Sequence variants of a minibinder directed at YjaB

The target was the bacterial putative N-acetyltransferase YjaB.

Target sequence: MTTSIRSSRPSDFPRTLDIWRSAVMATHDFLTVEDFAAIEEMVATQYLPQAELWIAADVGDIALGFMGMTGAQIDALFVHADARGGGVGRALVEHAAALHPVLTVDVNEQNASGAGFYASLGFETTGRSPVDDDGRPYPLLHLRRS

Starting binder sequence: SEEERRERHAQNVAAFRRFFRGFLEREGEEIARRSEEERRGLVNGLWSLFLPFGFRLEEVHRIFQEEFRRWRERQ

Backbone model:
């Protein structure tokens, strides 16, 4: 499978929304249809149109996934459900690794598949957000690749 | 610019409060029946969808708890 990485263009929207939708529907089944639609509206109107993203595209320049970053922190990584298992997420993270000798990402501790994905790419846990101000647990893993 | 980032964040906070308010109007009774631990797990799961908006996890929990308290007071 051949995947190229490029900077986003305004015309990648609404395909980036399609990617987001497919990926989230596969992983967030606790949302009702109405609640999903409310989040989708926020993403479609307030995030994706202005987002500066890395796009993973096929040989026909069809976007298969995208990644958002703040500095060396990965803050969004979404792969279209139909493109899962084809190395798209790996290609995006490897692109980030070529740009930044140190990368970080935060994942929910309960998200074993997400944590396993980053571990396979050389990320190691450097911290855990154990409690909030009231002493209640926030099980968030802080991951770093160096 | 710094001013544009502040304005963007304020707009995003307002949108996030509106989302939680609507979420609780639709789902509040079911959410209230869940344990505190279950509610925290839901908020953590939702945070991953809002991470691109620049929210810290603590901020998301704070906003949710504020809206949940207000919703309960209206019941």

All structures and binding outcomes described here were predicted by computation rather than measured.

(1) The mutation S48E, in helix 2 of the binder, replaced a serine that only grazed the target's His28. It was a predicted gain for binding over the starting design, and the mutant became the incumbent. Glu48 hydrogen-bonded to target His28 and Asn108, while binder Asn44 lost its backbone bond to the latter. A carboxylate probably engaged this polar patch better than a short hydroxyl side chain.

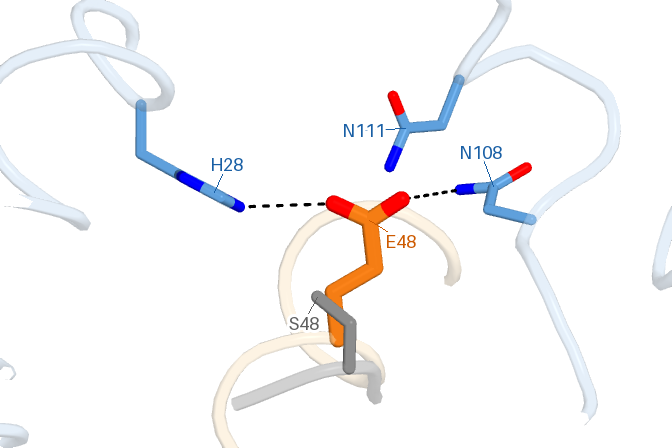
S48E with target His28, Asn108 and Asn111, showing the old side chain in gray, the new in orange and target residues in blue. Each close-up shows one of several predicted models, with close polar atoms joined by dashes; the text counts only contacts that most of the models share.

(2) R70K altered a helix 3 arginine with no persistent target contact. The R70K form was predicted to grip the target about as tightly as the incumbent and was not kept. Lysine likewise found no partner, which presumably explained the indifference.

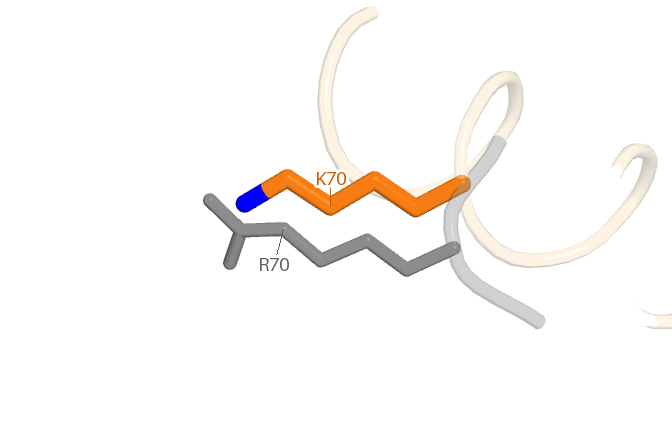
R70K, with no target residue near enough to be drawn.

(3) R26F and R40I were introduced together. Binder Arg26, in helix 1, lay against target Glu34 and formed a salt bridge with Asp35; binder Arg40, in helix 2, sat near the target's like-charged Arg136. Upon these mutations, the modelled complex formed far less readily, and the incumbent stood. No reliable pose emerged; loss of the salt bridge was a plausible cause, but the mutations' effects could not be separated.

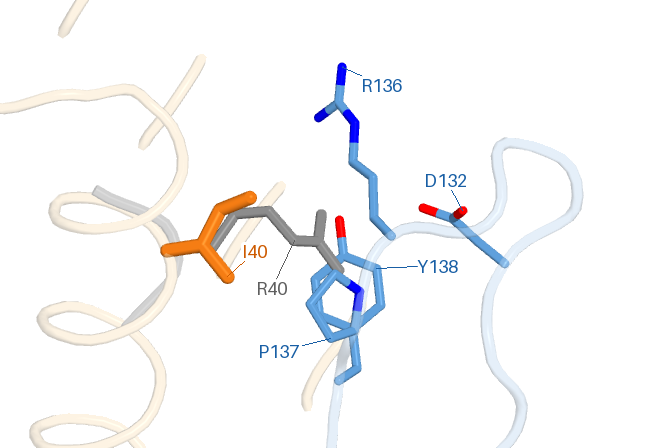
R40I with target Asp132, Arg136, Pro137 and Tyr138.

(4) F23M replaced a helix 1 phenylalanine resting against target Asp35. It was a large predicted gain for binding and was carried forward. Met23 touched the same aspartate. Elsewhere, binder Arg40 hydrogen-bonded to the backbone of target Pro137, binder Asn44 recovered its bond to target Asn108, and binder Glu48 lost its bond to target His28. Flexible methionine may have fitted beside the aspartate more easily than a rigid ring.

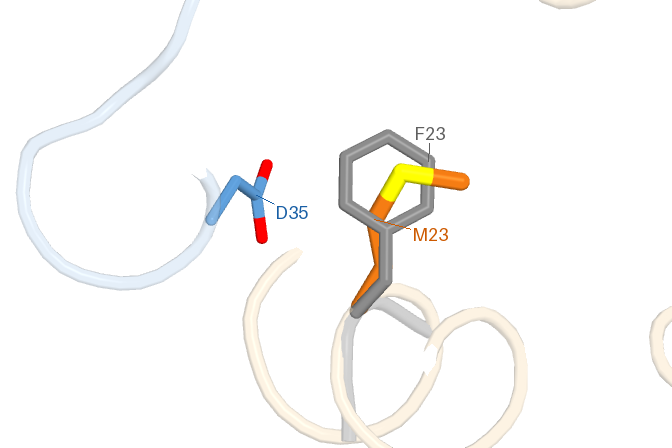
F23M beside target Asp35.

(5) R26K changed the arginine adjoining target Glu34 and Asp35, while L49M changed a helix 2 leucine nestled against target Val24, His28 and Ile39. This form was predicted to grip less tightly and was discarded. Lys26 kept the salt bridge but left Glu34, whereas Met49 additionally reached target Trp20, Leu31 and Phe36. Binder Glu27, Asn44 and Trp47 lost interactions, suggesting an unsettled fit for which either mutation could have been responsible.

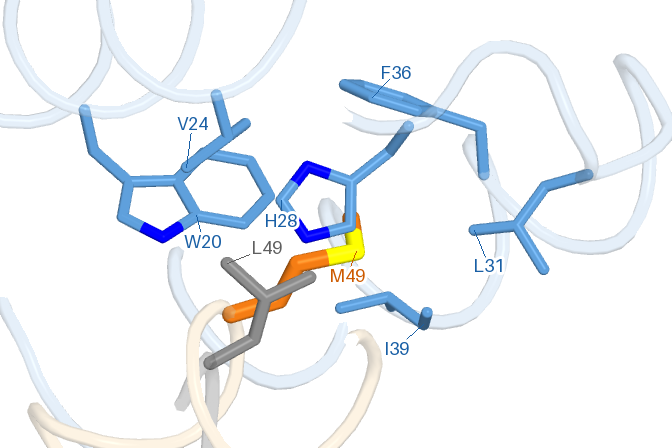
L49M among target Trp20, Val24, His28, Leu31, Phe36 and Ile39.

(6) L51K replaced a helix 2 leucine abutting target Asp75. Upon L51K, the modelled complex formed more readily, making this mutant the incumbent. Lys51 preserved that contact and hydrogen-bonded to the backbone of target Asp106. A flexible chain ending in a positive charge probably suited these acidic surroundings better than plain hydrocarbon.

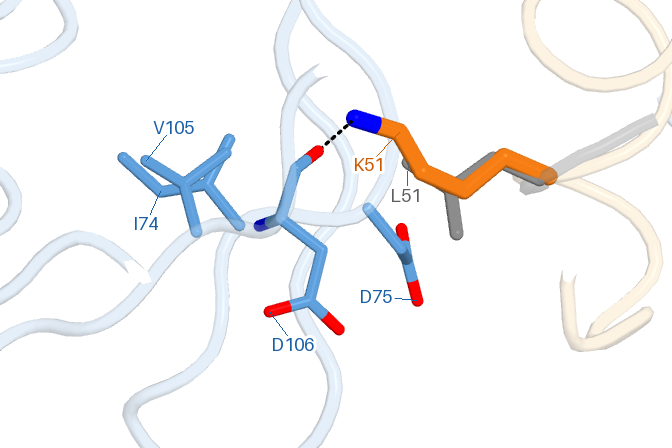
L51K with target Ile74, Asp75, Val105 and Asp106.

(7) M23E exchanged the methionine lying against target Asp35. It was a predicted loss for binding, so methionine stayed. Glu23 still touched the aspartate, bringing negative charges together, and repulsion was the likely penalty.

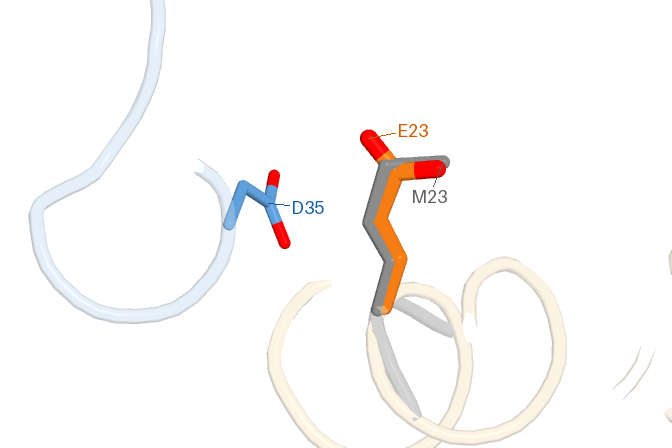
M23E beside target Asp35.

(8) P52M altered a helix 2 proline contacting target Tyr47, Ala76 and Phe78, and L57F a helix 3 leucine contacting target Tyr138 and Leu140. The resulting form was predicted to grip about as tightly, leaving the incumbent in place. Both positions kept their partners and Met52 also reached target Trp20, but binder Lys51 lost contact with target Asp75. The added bulk apparently brought no net benefit.

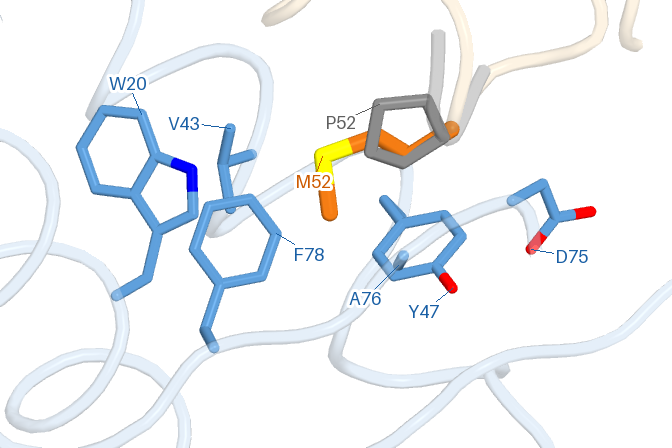
P52M among target Trp20, Val43, Tyr47, Asp75, Ala76 and Phe78.

(9) E48D shortened the glutamate that now touched target Asn108 and hydrogen-bonded to Asn111. Upon E48D, the modelled complex formed about as readily, and glutamate was retained. Asp48 kept only the Asn108 contact, suggesting that an acidic group here mattered more than any particular hydrogen bond.

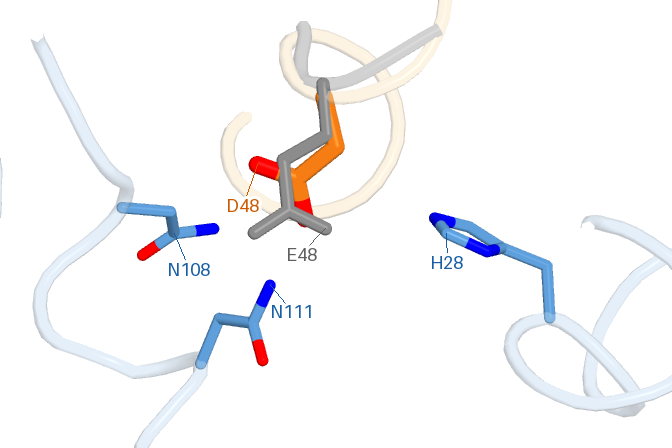
E48D with target His28, Asn108 and Asn111.

(10) A15S and F16L changed adjacent helix 1 residues, each in marginal contact with target Met42. The pair was a predicted gain for binding, and both entered the incumbent. Ser15 settled against Met42 and hydrogen-bonded to target Gln46, while Leu16 remained peripheral. The new bond offered a possible explanation, although neither mutation was tested alone.

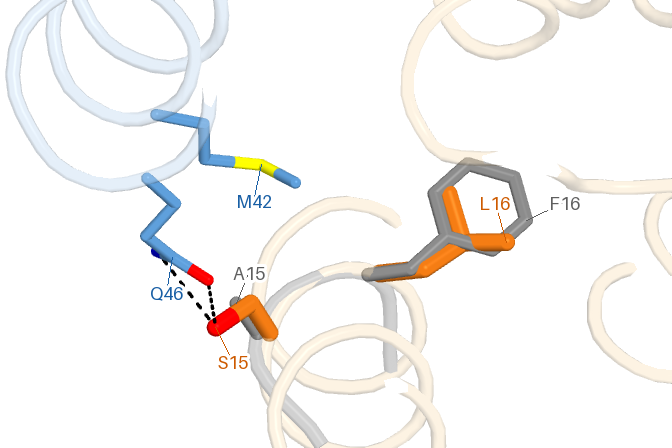
A15S and F16L with target Met42 and Gln46.

(11) H61N replaced a helix 3 histidine leaning on target Tyr138. The H61N form was expected to grip about as tightly and was not adopted. Asn61 maintained the contact and added a hydrogen bond to the tyrosine, which perhaps merely replaced bonds to water.

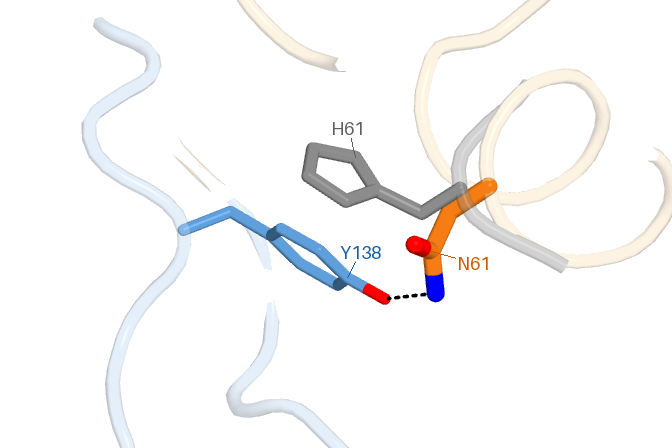
H61N beside target Tyr138.

(12) F19M and F53M both removed aromatic rings. Phe19, in helix 1, covered target Asp35, Ala38 and Ile39; Phe53, in helix 2, covered target Met42, Val43, Gln46 and Tyr47. Upon this double mutation, the modelled complex formed less readily, and both phenylalanines were kept. Among those partners, Met19 traded Asp35 for Met42 and Met53 lost Val43; binder Trp47 and Pro52 also shed contacts. One or both methionines probably filled the surface less well.

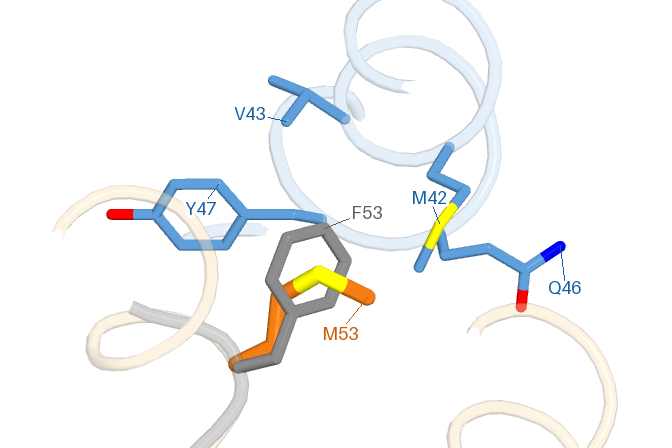
F53M with target Met42, Val43, Gln46 and Tyr47.

(13) E27N neutralised a helix 1 glutamate that hydrogen-bonded to target Thr32 but lay near the target's acidic Asp35. It was predicted to be binding-neutral and was set aside. Asn27 scarcely reached either residue, so relief of repulsion may have offset the lost bond.

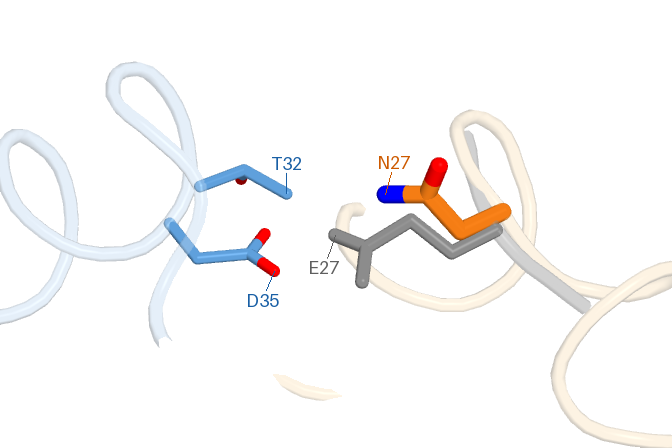
E27N with target Thr32 and Asp35.

(14) L42A truncated a helix 2 leucine resting on target Phe30. The L42A form was predicted to grip about as tightly, and the incumbent was unchanged. Ala42 made no lasting target contact, implying that this hydrophobic pairing had contributed little.

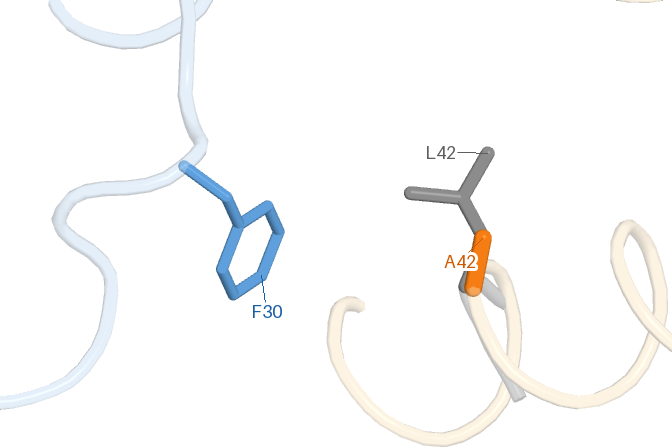
L42A beside target Phe30.

(15) F53I replaced the ring spanning target Met42, Val43, Gln46 and Tyr47. Upon F53I, the modelled complex formed about as readily, and phenylalanine remained. Ile53 touched only Met42, so the contacts did not account for this tolerance.

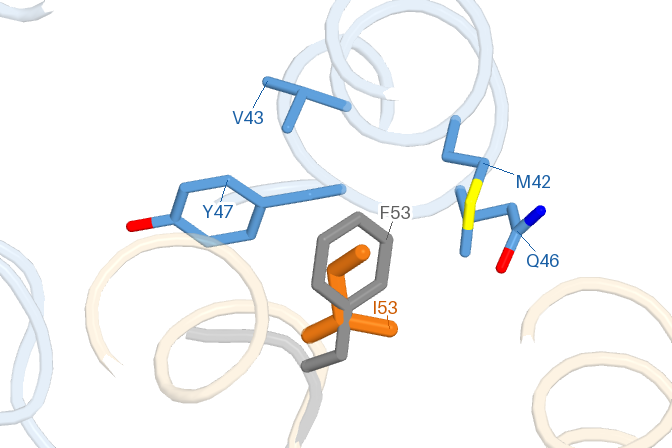
F53I with target Met42, Val43, Gln46 and Tyr47.

(16) R8M changed a helix 1 arginine that merely brushed target Gln50. It was computed to be binding-neutral and was not retained. Met8 was similarly remote, consistent with a position at the fringe of the interface.

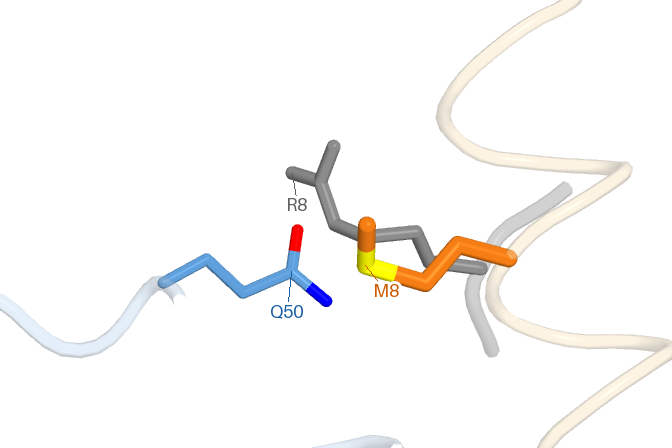
R8M beside target Gln50.

(17) R40F replaced an arginine that, although near target Arg136, now formed a salt bridge with target Asp132, bonded to the Pro137 backbone and touched Tyr138. The R40F form was predicted to grip about as tightly, and the incumbent stood. Phe40 lay against target Tyr138 and Pro139. Nonpolar contact and reduced repulsion may have compensated for the lost polar interactions.

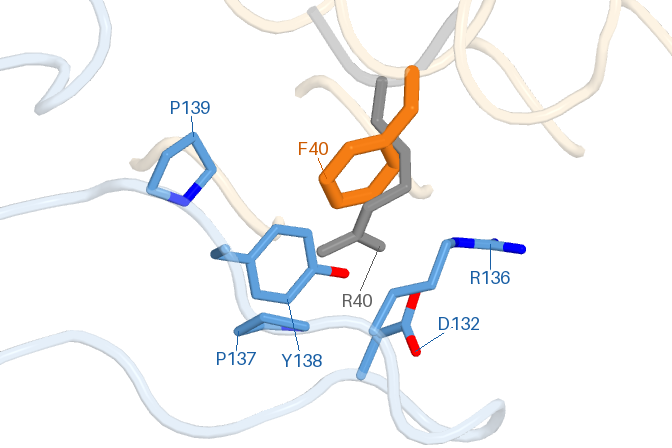
R40F with target Asp132, Arg136, Pro137, Tyr138 and Pro139.

(18) F19A removed the helix 1 ring lying across target Asp35, Ala38 and Ile39. Upon F19A, the modelled complex formed less readily, and the mutant was dropped. Ala19 only skimmed target Met42, and a methyl group was probably too small to cover this stretch of target helix.

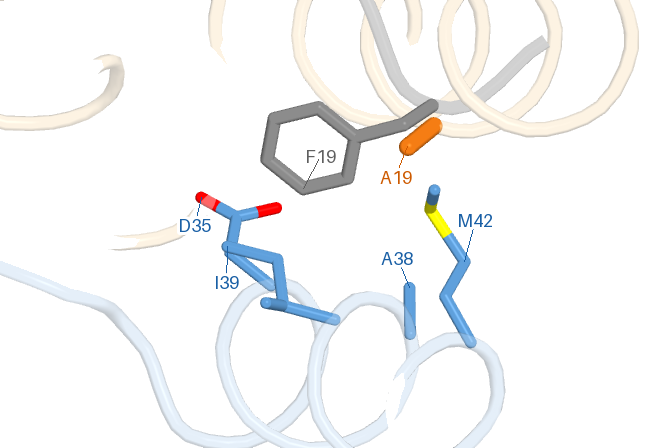
F19A with target Asp35, Ala38, Ile39 and Met42.

(19) N12L altered a helix 1 asparagine that hardly met target Gln46. It was binding-neutral in the predictions and was not carried forward. Leu12 made fuller contact with Gln46, and binder Arg8 hydrogen-bonded to that residue's backbone, but these peripheral additions apparently counted for little.

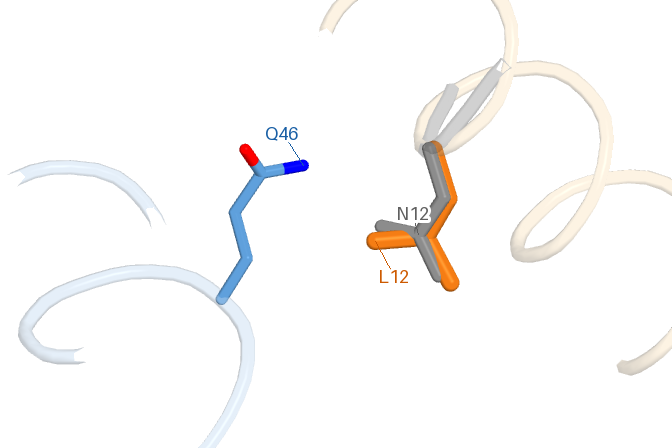
N12L beside target Gln46.

The best design overall was mutant 10, which carried A15S, F16L, F23M, S48E and L51K. It had a confidently modelled interface and was predicted to bind far better than the starting design.

Final binder sequence: SEEERRERHAQNVASLRRFFRGMLEREGEEIARRSEEERRGLVNGLWELFKPFGFRLEEVHRIFQEEFRRWRERQ

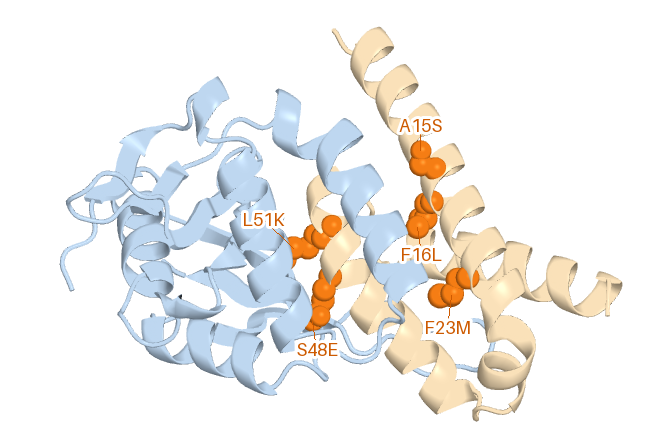
The whole final complex, with the target in pale blue, the binder in pale orange and side chains differing from the start as orange spheres.

Taken together, the predictions favored a hydrophobic centre bordered by well-matched polar groups. Binder Phe19, Leu49, Phe50, Pro52 and Phe53 covered the target's helical surface, notably Ile39, Met42 and Tyr47, while binder Trp47 and Leu57 met target Leu140; Trp47 and Phe50 were never varied. Along binder helix 2, the preferred residues were an acid at position 48, facing target Asn108, and lysine at 51, facing target Asp75 and Asp106. Along helix 1, they were a large ring at 19, flexible and uncharged methionine at 23, and serine at 15 combined with leucine at 16. Arginine at 26 appeared worth keeping, although it was only changed alongside other residues.

Binder positions 8, 12, 27, 40, 42, 53, 61 and 70 each tolerated a single substitution without predicted benefit, and extra contacts alone did not ensure improvement. The predictions argued against a negative charge at position 23 beside target Asp35, a small side chain at 19, and the combinations R26F with R40I, R26K with L49M, and F19M with F53M.